Target, a SET domain-containing protein-lysine N-methyltransferase from Verrucomicrobiota: MSKIQKWTAEDFEIRTSTIEGAGMGLFARHAIGKEDTIGYYTGEVITEKEFHDPNRPFSAYVMWVTKDHILVGEGPKANYTRYINHDDEPNAFLVVSSRWKTARFQALRDIEPGEEILFDYGEDYWE

Starting design, a 90-residue minibinder: DEELKKEVKKYYDIGVEALTKAIEEVRKLEQTEEVKKVLKELEEAKSAVLMMFYKLQFMSGYEYESMAEYFLRFVKIMLVRIPELLEEVS

Modelled complex:
């Protein structure tokens, strides 16, 4: 299994989501193969103590990896994956690794050009 | 923790209703740059409330309690912020 990230921001388009009320979404520009790594969720890394600091700006774009490693998908450290929306019929899945301190999205099936990338919050995987 | 879940649902309902009504009122105004900024802030807040509440349905244990505390604080702050925003464009 290749761990090399094959896709970058240039391979996706950010536009209005197919999910009503979700705002912007992330769309494939190219065919993406089943199990390809779509991207890693990135952002500022904070602890739970910092998460609850009343002086920090609020964000809904939070990804819990561990109590001491929470990713906040805001600002220049964030990437295109913050735009991946939820759906009950996903084409991607989230893999969380506490060992590597990462959260990444992988294709659940082959994804055609023009499809919105969608994952199910209820079906994440842990390694 | 059924009491915490009830509180989360309560503030979700209150927050969504307040933000929805505020957005409707601001959309009726002439869309100056000031009005657009207020509208954007309200829409982003509503999106955040919806997103966080949805995530909470898939969480449990300590992570749920931590995220729920964060959510409740956000909604309570927004309930104070909404009338301030509406005054800025009135």
């Amino acid at each position: 299994m290749s761990k090399i990230q094959k896709w970058t921001a240039e391979d996706f388009e950010i536009r209005t989501s197919t999910i009503e009320g979700a705002g912007m979404g992330l769309f494939a520009r190219h065919a993406i193969g089943k199990e390809d790594t779509i991207g890693y969720y990135t952002g500022e890394v904070i602890t739970e103590k910092e998460f609850h600091d009343p002086n920090r700006p609020f964000s809904a774009y939070v990804m819990w990896v561990t109590k001491d490693h929470i990713l906040v998908g805001e600002g220049p450290k964030a990437n295109y994956t913050r735009y991946i929306n939820h759906d009950d019929e996903p084409n991607a899945f989230l893999v969380v690794s506490s060992r590597w301190k990462t959260a990444r999205f992988q294709a659940l099936r082959d994804i055609e050009p023009g499809e919105e990338i969608l994952f199910d919050y209820g079906e994440d995987y842990w390694e | 923790d059924e009491e915490l879940k009830k509180e989360v649902k309560k503030y979700y309902d209150i927050g969504v209703e307040a933000l929805t009504k505020a957005i409707e009122e601001v959309r009726k105004l002439e869309q100056t740059e000031e009005v657009k900024k207020v509208l954007k802030e309200l829409e982003e807040a509503k999106s955040a409330v919806l997103m966080m509440f949805y995530k909470l349905q898939f969480m449990s244990g300590y992570e749920y309690e931590s995220m729920a505390e964060y959510f409740l604080r956000f909604v309570k702050i927004m309930l104070v912020r909404i009338p301030e925003l509406l005054e800025e464009v009135s």

The site combines a target helix bearing E48, F51 and H52, the loop containing F58, S59 and A60, and a strand bearing Y61, V62 and W64. Nearby lie target H86, Y121 and a loop running through I19 to G23. The binder meets this surface with its second and third helices. All structures and binding outcomes here are computed predictions rather than measurements.

Each mutant is built on the current lead, initially the starting design, and compared with it. Mutations always refer to the binder, and target residues are marked as such, which matters because both chains have an F58.

Here's the deal with Y62W: it is predicted to bind the target about as well as the starting design. Y62, on helix 3, packs against target E48 and hydrogen bonds to it. Tryptophan gives that up and lays its larger ring against target W64 and K67, while binder S66 loses some contact. The gains and losses seem to cancel, and the current lead stays.

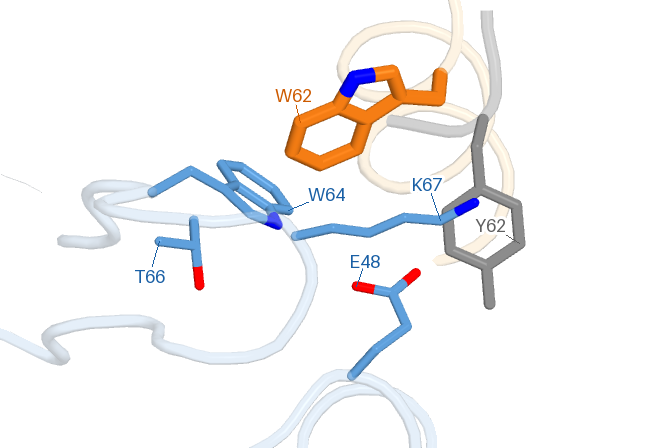
Y62W beside target E48, W64, T66 and K67, with the old side chain in gray, the new one in orange and target residues in blue. Here and below, any dashes link polar atoms that lie close in one sampled model; a bond that most other predictions lack is treated as absent in the text.

The F58Y+Y70K+F74I mutant probably binds far less strongly, going by the prediction. In the current lead, binder F58 on helix 2 rests on target Y121 and G122. On helix 3, Y70 and F74 both touch target F58, and Y70 also packs against target F51 and hydrogen bonds to the backbone of target S59. The mutant cannot be placed reliably on the target. Removing aromatic rings around target F58 is a plausible cause, but the mutations cannot be judged separately.

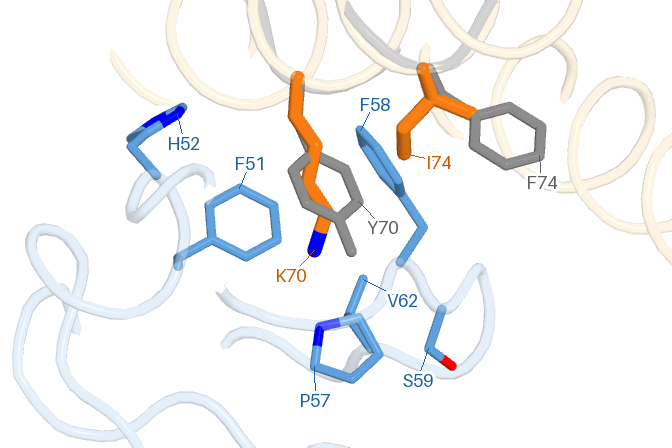
Y70K and F74I, laid onto the earlier design's pose, near target F51, F58 and S59.

Y70W is classed as strongly affinity-reducing in the prediction. Again no dependable complex emerges, and this time a single mutation is responsible. Tryptophan is still aromatic, but it is bulkier and lacks the hydroxyl with which tyrosine can reach a backbone group. The space beside target F51, F58 and S59 apparently asks for more than just a ring.

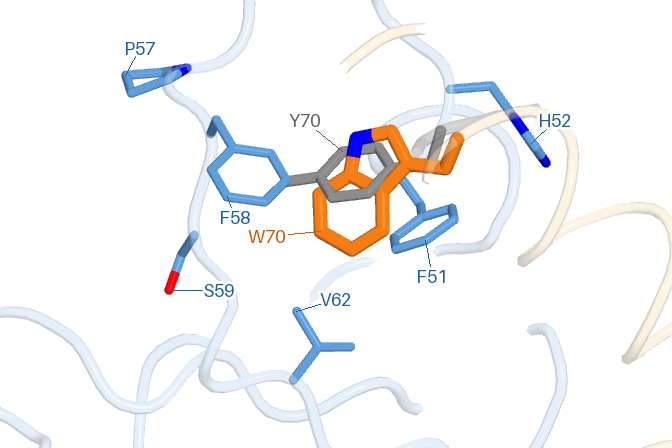
Y70W among target F51, H52, F58 and S59.

With M51I+Y62W+M67F introduced, the predicted affinity rises. On helix 2, position 51 keeps its contact with target A60 and trades target Y61 for G23. W62 leaves target E48 to lie along target W64, T66 and K67. M67 touches target V62, whereas F67 reaches target F51 and W64 as well, plausibly filling a hydrophobic patch more completely.

The neighbors adjust too. Binder Y54 moves toward target I19, G21 and A22, giving up its packing on target Y121 and a hydrogen bond to target H86, and binder K55 loses its bond to the target V62 backbone. Since Y62W alone is neutral, the gain likely needs at least one of the other mutations, though neither is isolated. All three carry forward in the new current lead.

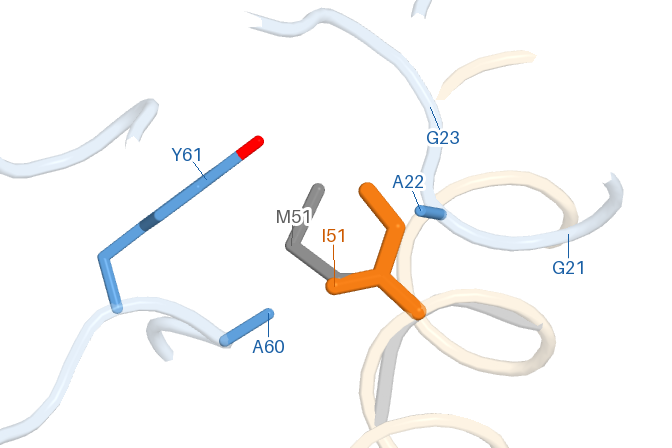
M51I near target G23, A60 and Y61, with the old binder laid onto the new pose.

As for K55A+F58Y+F74L, it is predicted to bind much worse. K55, on helix 2, donates a hydrogen bond to the backbone of target A60, which alanine cannot do, and A55 touches target Y121 instead. Y58 retains the packing on target H86 and Y121 and adds target D88, while L74 still meets target F58. The lost hydrogen bond and the smaller side chain at 74 are both suspects.

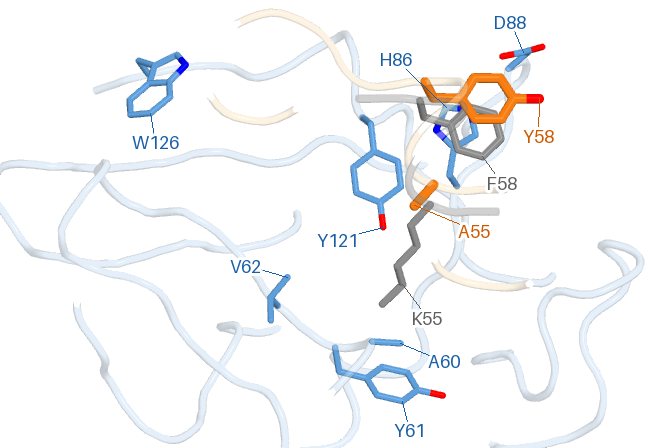
F58Y and K55A near target A60, H86, D88 and Y121.

The M52L mutant is expected to bind far less strongly. Methionine and leucine both pack on target A60 from helix 2, and the only losses lie elsewhere, between binder Y54 and target G21 and between binder W62 and target T66. These contacts do not explain so large a drop. Perhaps a flexible, unbranched chain fits where a branched one sits awkwardly.

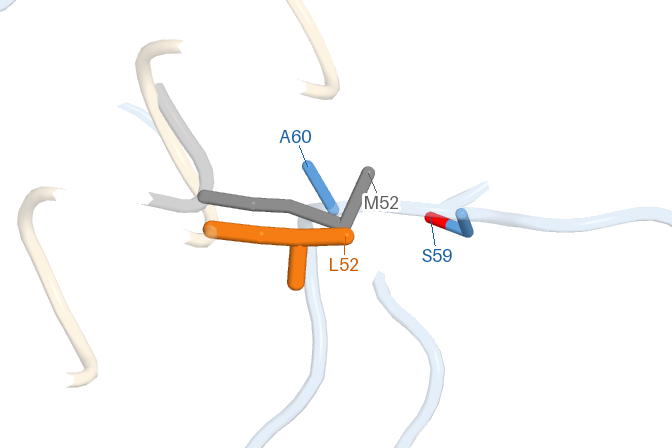
M52L beside target S59 and A60.

The prediction classes I51Y+W62E+Y70M as strongly affinity-reducing. Y51 reaches target A22, A60 and Y61, but E62 only grazes target K67 and gives up tryptophan's broad packing. M70 stays against target F51 and F58 without the bond to the target S59 backbone. New hydrogen bonds, from binder K55 to the target V62 backbone and from binder E63 to target Y121, evidently do not make up for what is lost.

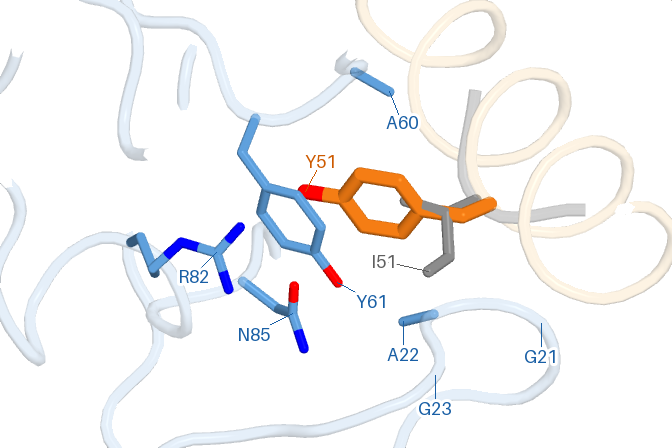
I51Y near target A22, G23, A60 and Y61.

With E69K introduced, the computed affinity holds steady. E69 on helix 3 rests against target H52, and lysine only brushes it. Reversing a charge with so little effect suggests a peripheral position. The current lead keeps E69.

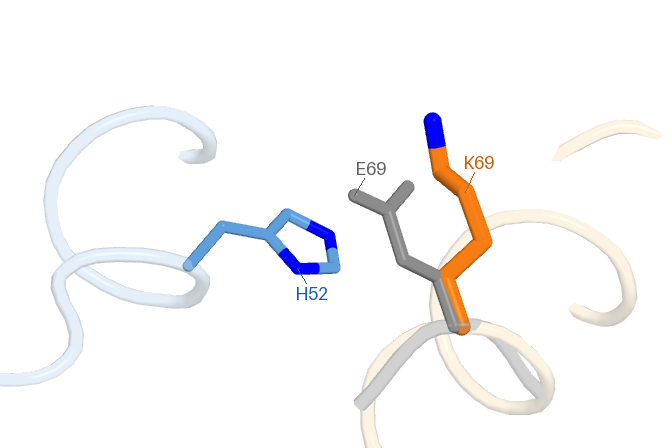
E69K beside target H52.

The story with F58K+E63K+Y70K is that it binds much worse in the model. K58 still touches target H86 and Y121, and K63 on helix 3 keeps its contact with target W64 while gaining a salt bridge to target D124. K70 lies against target F51 and F58, hydrogen bonding to the backbone of target F51 instead of S59. The contacts look respectable, but lysine offers no flat ring and is costly to shield from water, which may outweigh the new salt bridge.

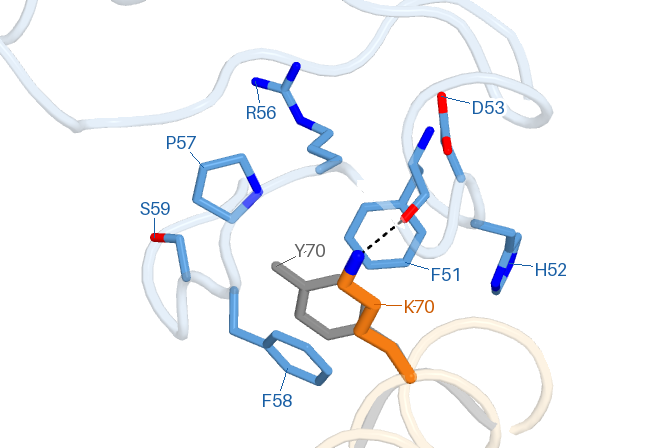
Y70K among target F51, H52, F58 and S59.

The F58V+F67I+Y70F mutant is predicted to bind far less strongly. It yields no trustworthy bound structure, so only the old contacts can guide us. Short, branched side chains replace the rings facing target H86 and Y121 and target F51, V62 and W64, and position 70 loses its hydroxyl. Hydrophobic character alone seems insufficient, though no single mutation can be blamed.

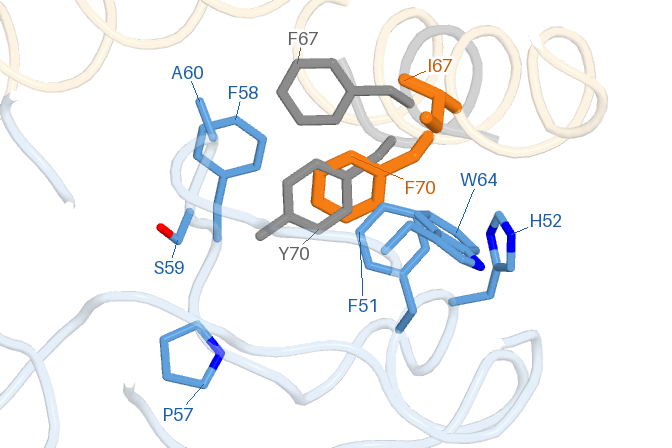
Y70F and F67I near target F51, F58, S59 and W64.

F67Q+R73K+F74Y falls in the strongly affinity-reducing class, as computed. Here too the binder's placement is uncertain. Glutamine would bring a polar amide to the hydrophobic patch that F67 covers, while the other mutations alter R73 and F74, which both pack on target F58 from helix 3. The amide is a reasonable suspect, but it is not tested alone.

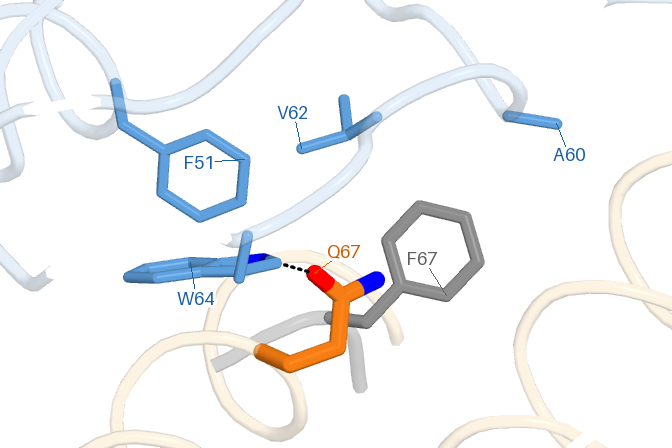
F67Q near target F51, A60, V62 and W64.

With E69L introduced, the predicted affinity is essentially unchanged. Leucine makes only glancing contact with target H52, and binder F58 shifts from target Y121 toward D87. Acidic, basic and hydrophobic side chains all perform similarly at 69, so it probably contributes little. The current lead stays.

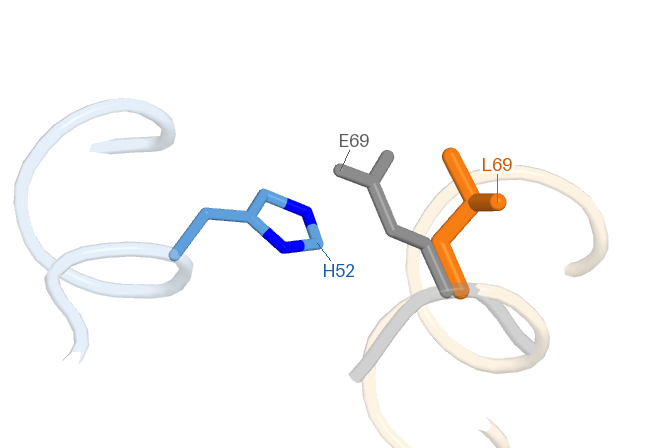
E69L next to target H52.

Here's how Y70I fares: it is predicted to bind much worse. Isoleucine touches target F51, H52 and F58 but cannot hydrogen bond to the target S59 backbone. Binder R73 swings from target F58 toward H52 and P54, and binder I51 loses target A60. With both a larger ring and a smaller aliphatic side chain faring badly as single mutations, the likely requirement is tyrosine's particular shape, its hydroxyl, or both.

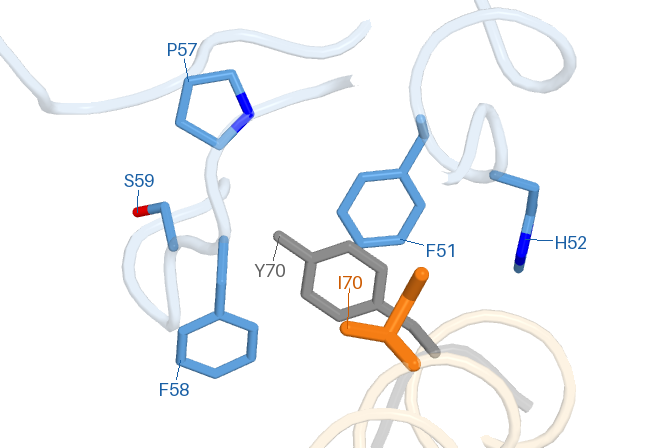
Y70I among target F51, H52, F58 and S59.

The A48M mutant probably binds more strongly, according to the prediction. A48 on helix 2 is too short to do more than skim target A60. Methionine reaches target F58, and binder M52 now packs on that ring as well. Helix 3 already contacts it through Y70, R73, F74 and I77, so the gain plausibly comes from enclosing it more fully, with no existing contact sacrificed. A48M joins the current lead.

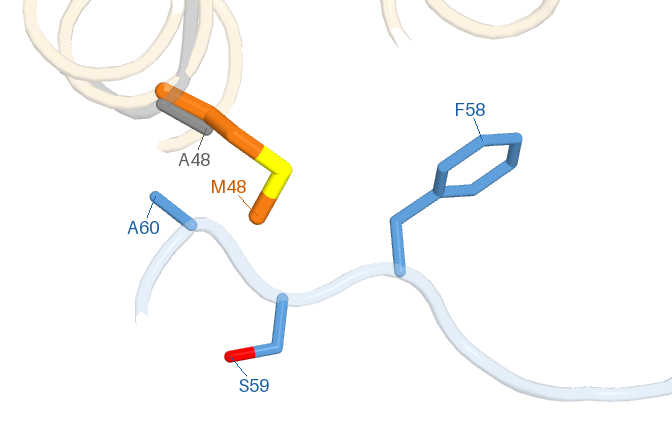
A48M near target F58, S59 and A60.

F74D is classed as strongly affinity-reducing by the model. Aspartate still touches target F58, so the contact partner alone does not reveal the problem. A small, charged carboxylate now sits where a phenyl ring was, and it likely pays for losing water while covering less of the target's ring.

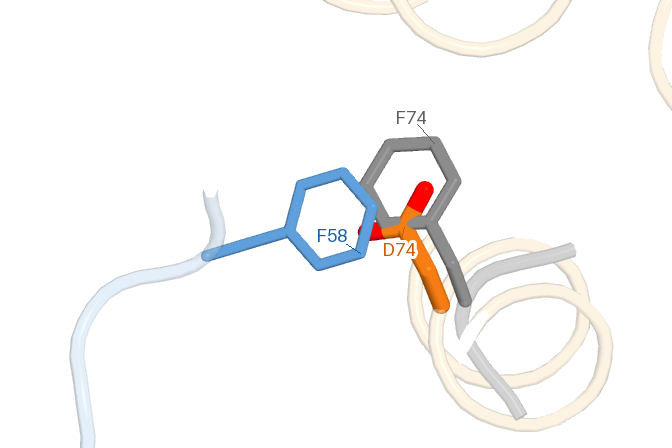
F74D beside target F58.

With F67E+E69A+Y70F introduced, the predicted affinity falls steeply. No convincing bound arrangement is found. Glutamate would put a charge against target F51, V62 and W64, and phenylalanine at 70 cannot bond to the target S59 backbone. Given the tolerance seen at 69, those two mutations are likelier causes than E69A, but their shares are unknown.

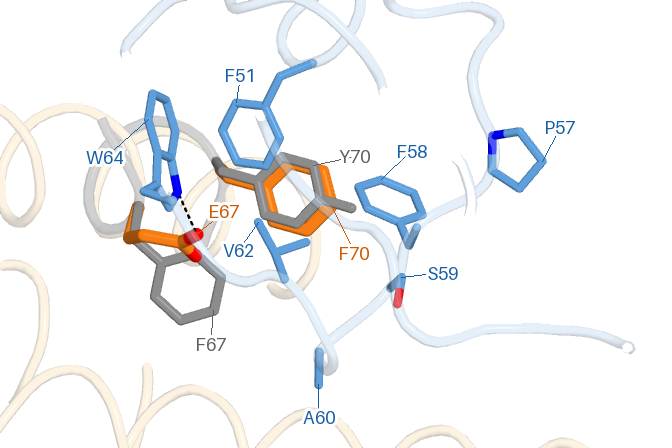
F67E and Y70F near target F51, F58, S59, V62 and W64.

And the deal with I51Y+S66F+F74W is that it is predicted to bind much worse. Y51 again reaches target A22, A60 and Y61. On helix 3, the small S66 hydrogen bonds to target E48 and H52, and phenylalanine replaces those bonds with packing across the target helix, W64 and K67. W74 stays on target F58, but binder R73 and I77 lose that ring, and binder F67 loses target F51. The added bulk seems to displace well-placed neighbors, though the mutations are not separated.

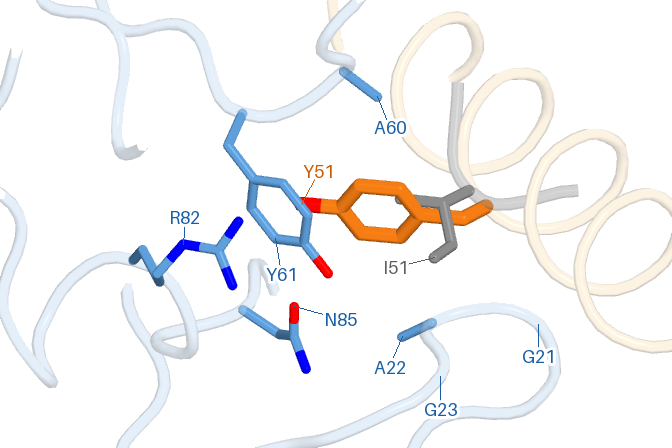
I51Y beside target A22, A60 and Y61.

The best design overall is A48M+M51I+Y62W+M67F, which has a confidently modelled interface and is predicted to bind far better than the starting design.

Its sequence: DEELKKEVKKYYDIGVEALTKAIEEVRKLEQTEEVKKVLKELEEAKSMVLIMFYKLQFMSGWEYESFAEYFLRFVKIMLVRIPELLEEVS

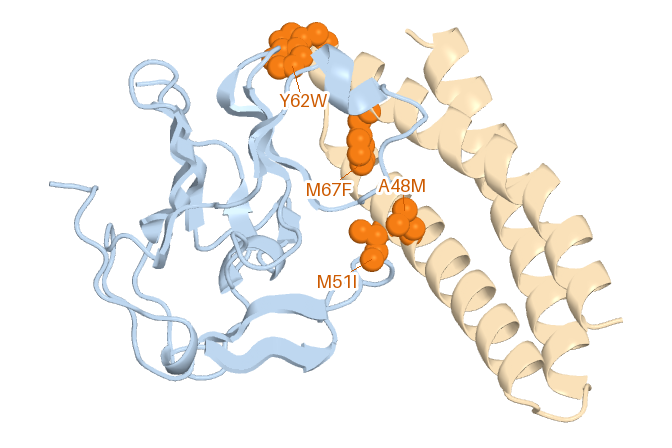
The whole final complex, with the target in pale blue, the binder in pale orange and the side chains that differ from the start as orange spheres.

The predictions favor a binder that surrounds target F58 with nonpolar surface, using M48 and M52 from helix 2 and Y70, F74, I77 and the long side chain of R73 from helix 3. Single mutations give the clearest guidance: methionine over alanine at 48, methionine over leucine at 52, phenylalanine over aspartate at 74, and tyrosine over tryptophan or isoleucine at 70, where it also bonds to the target S59 backbone.

Combined mutations give more tentative support for F67 against target F51, V62 and W64, together with a compact I51 by target A60 and W62 along target W64. The best design also retains Y54 and F58 near target H86, K55 bonded to the target A60 backbone, and a small, polar S66 bonded to target E48 and H52. Position 69 has room for variation. The predictions argue against putting charge into the hydrophobic patches, trading interface rings for short branched side chains, or adding bulk where neighbors already fit.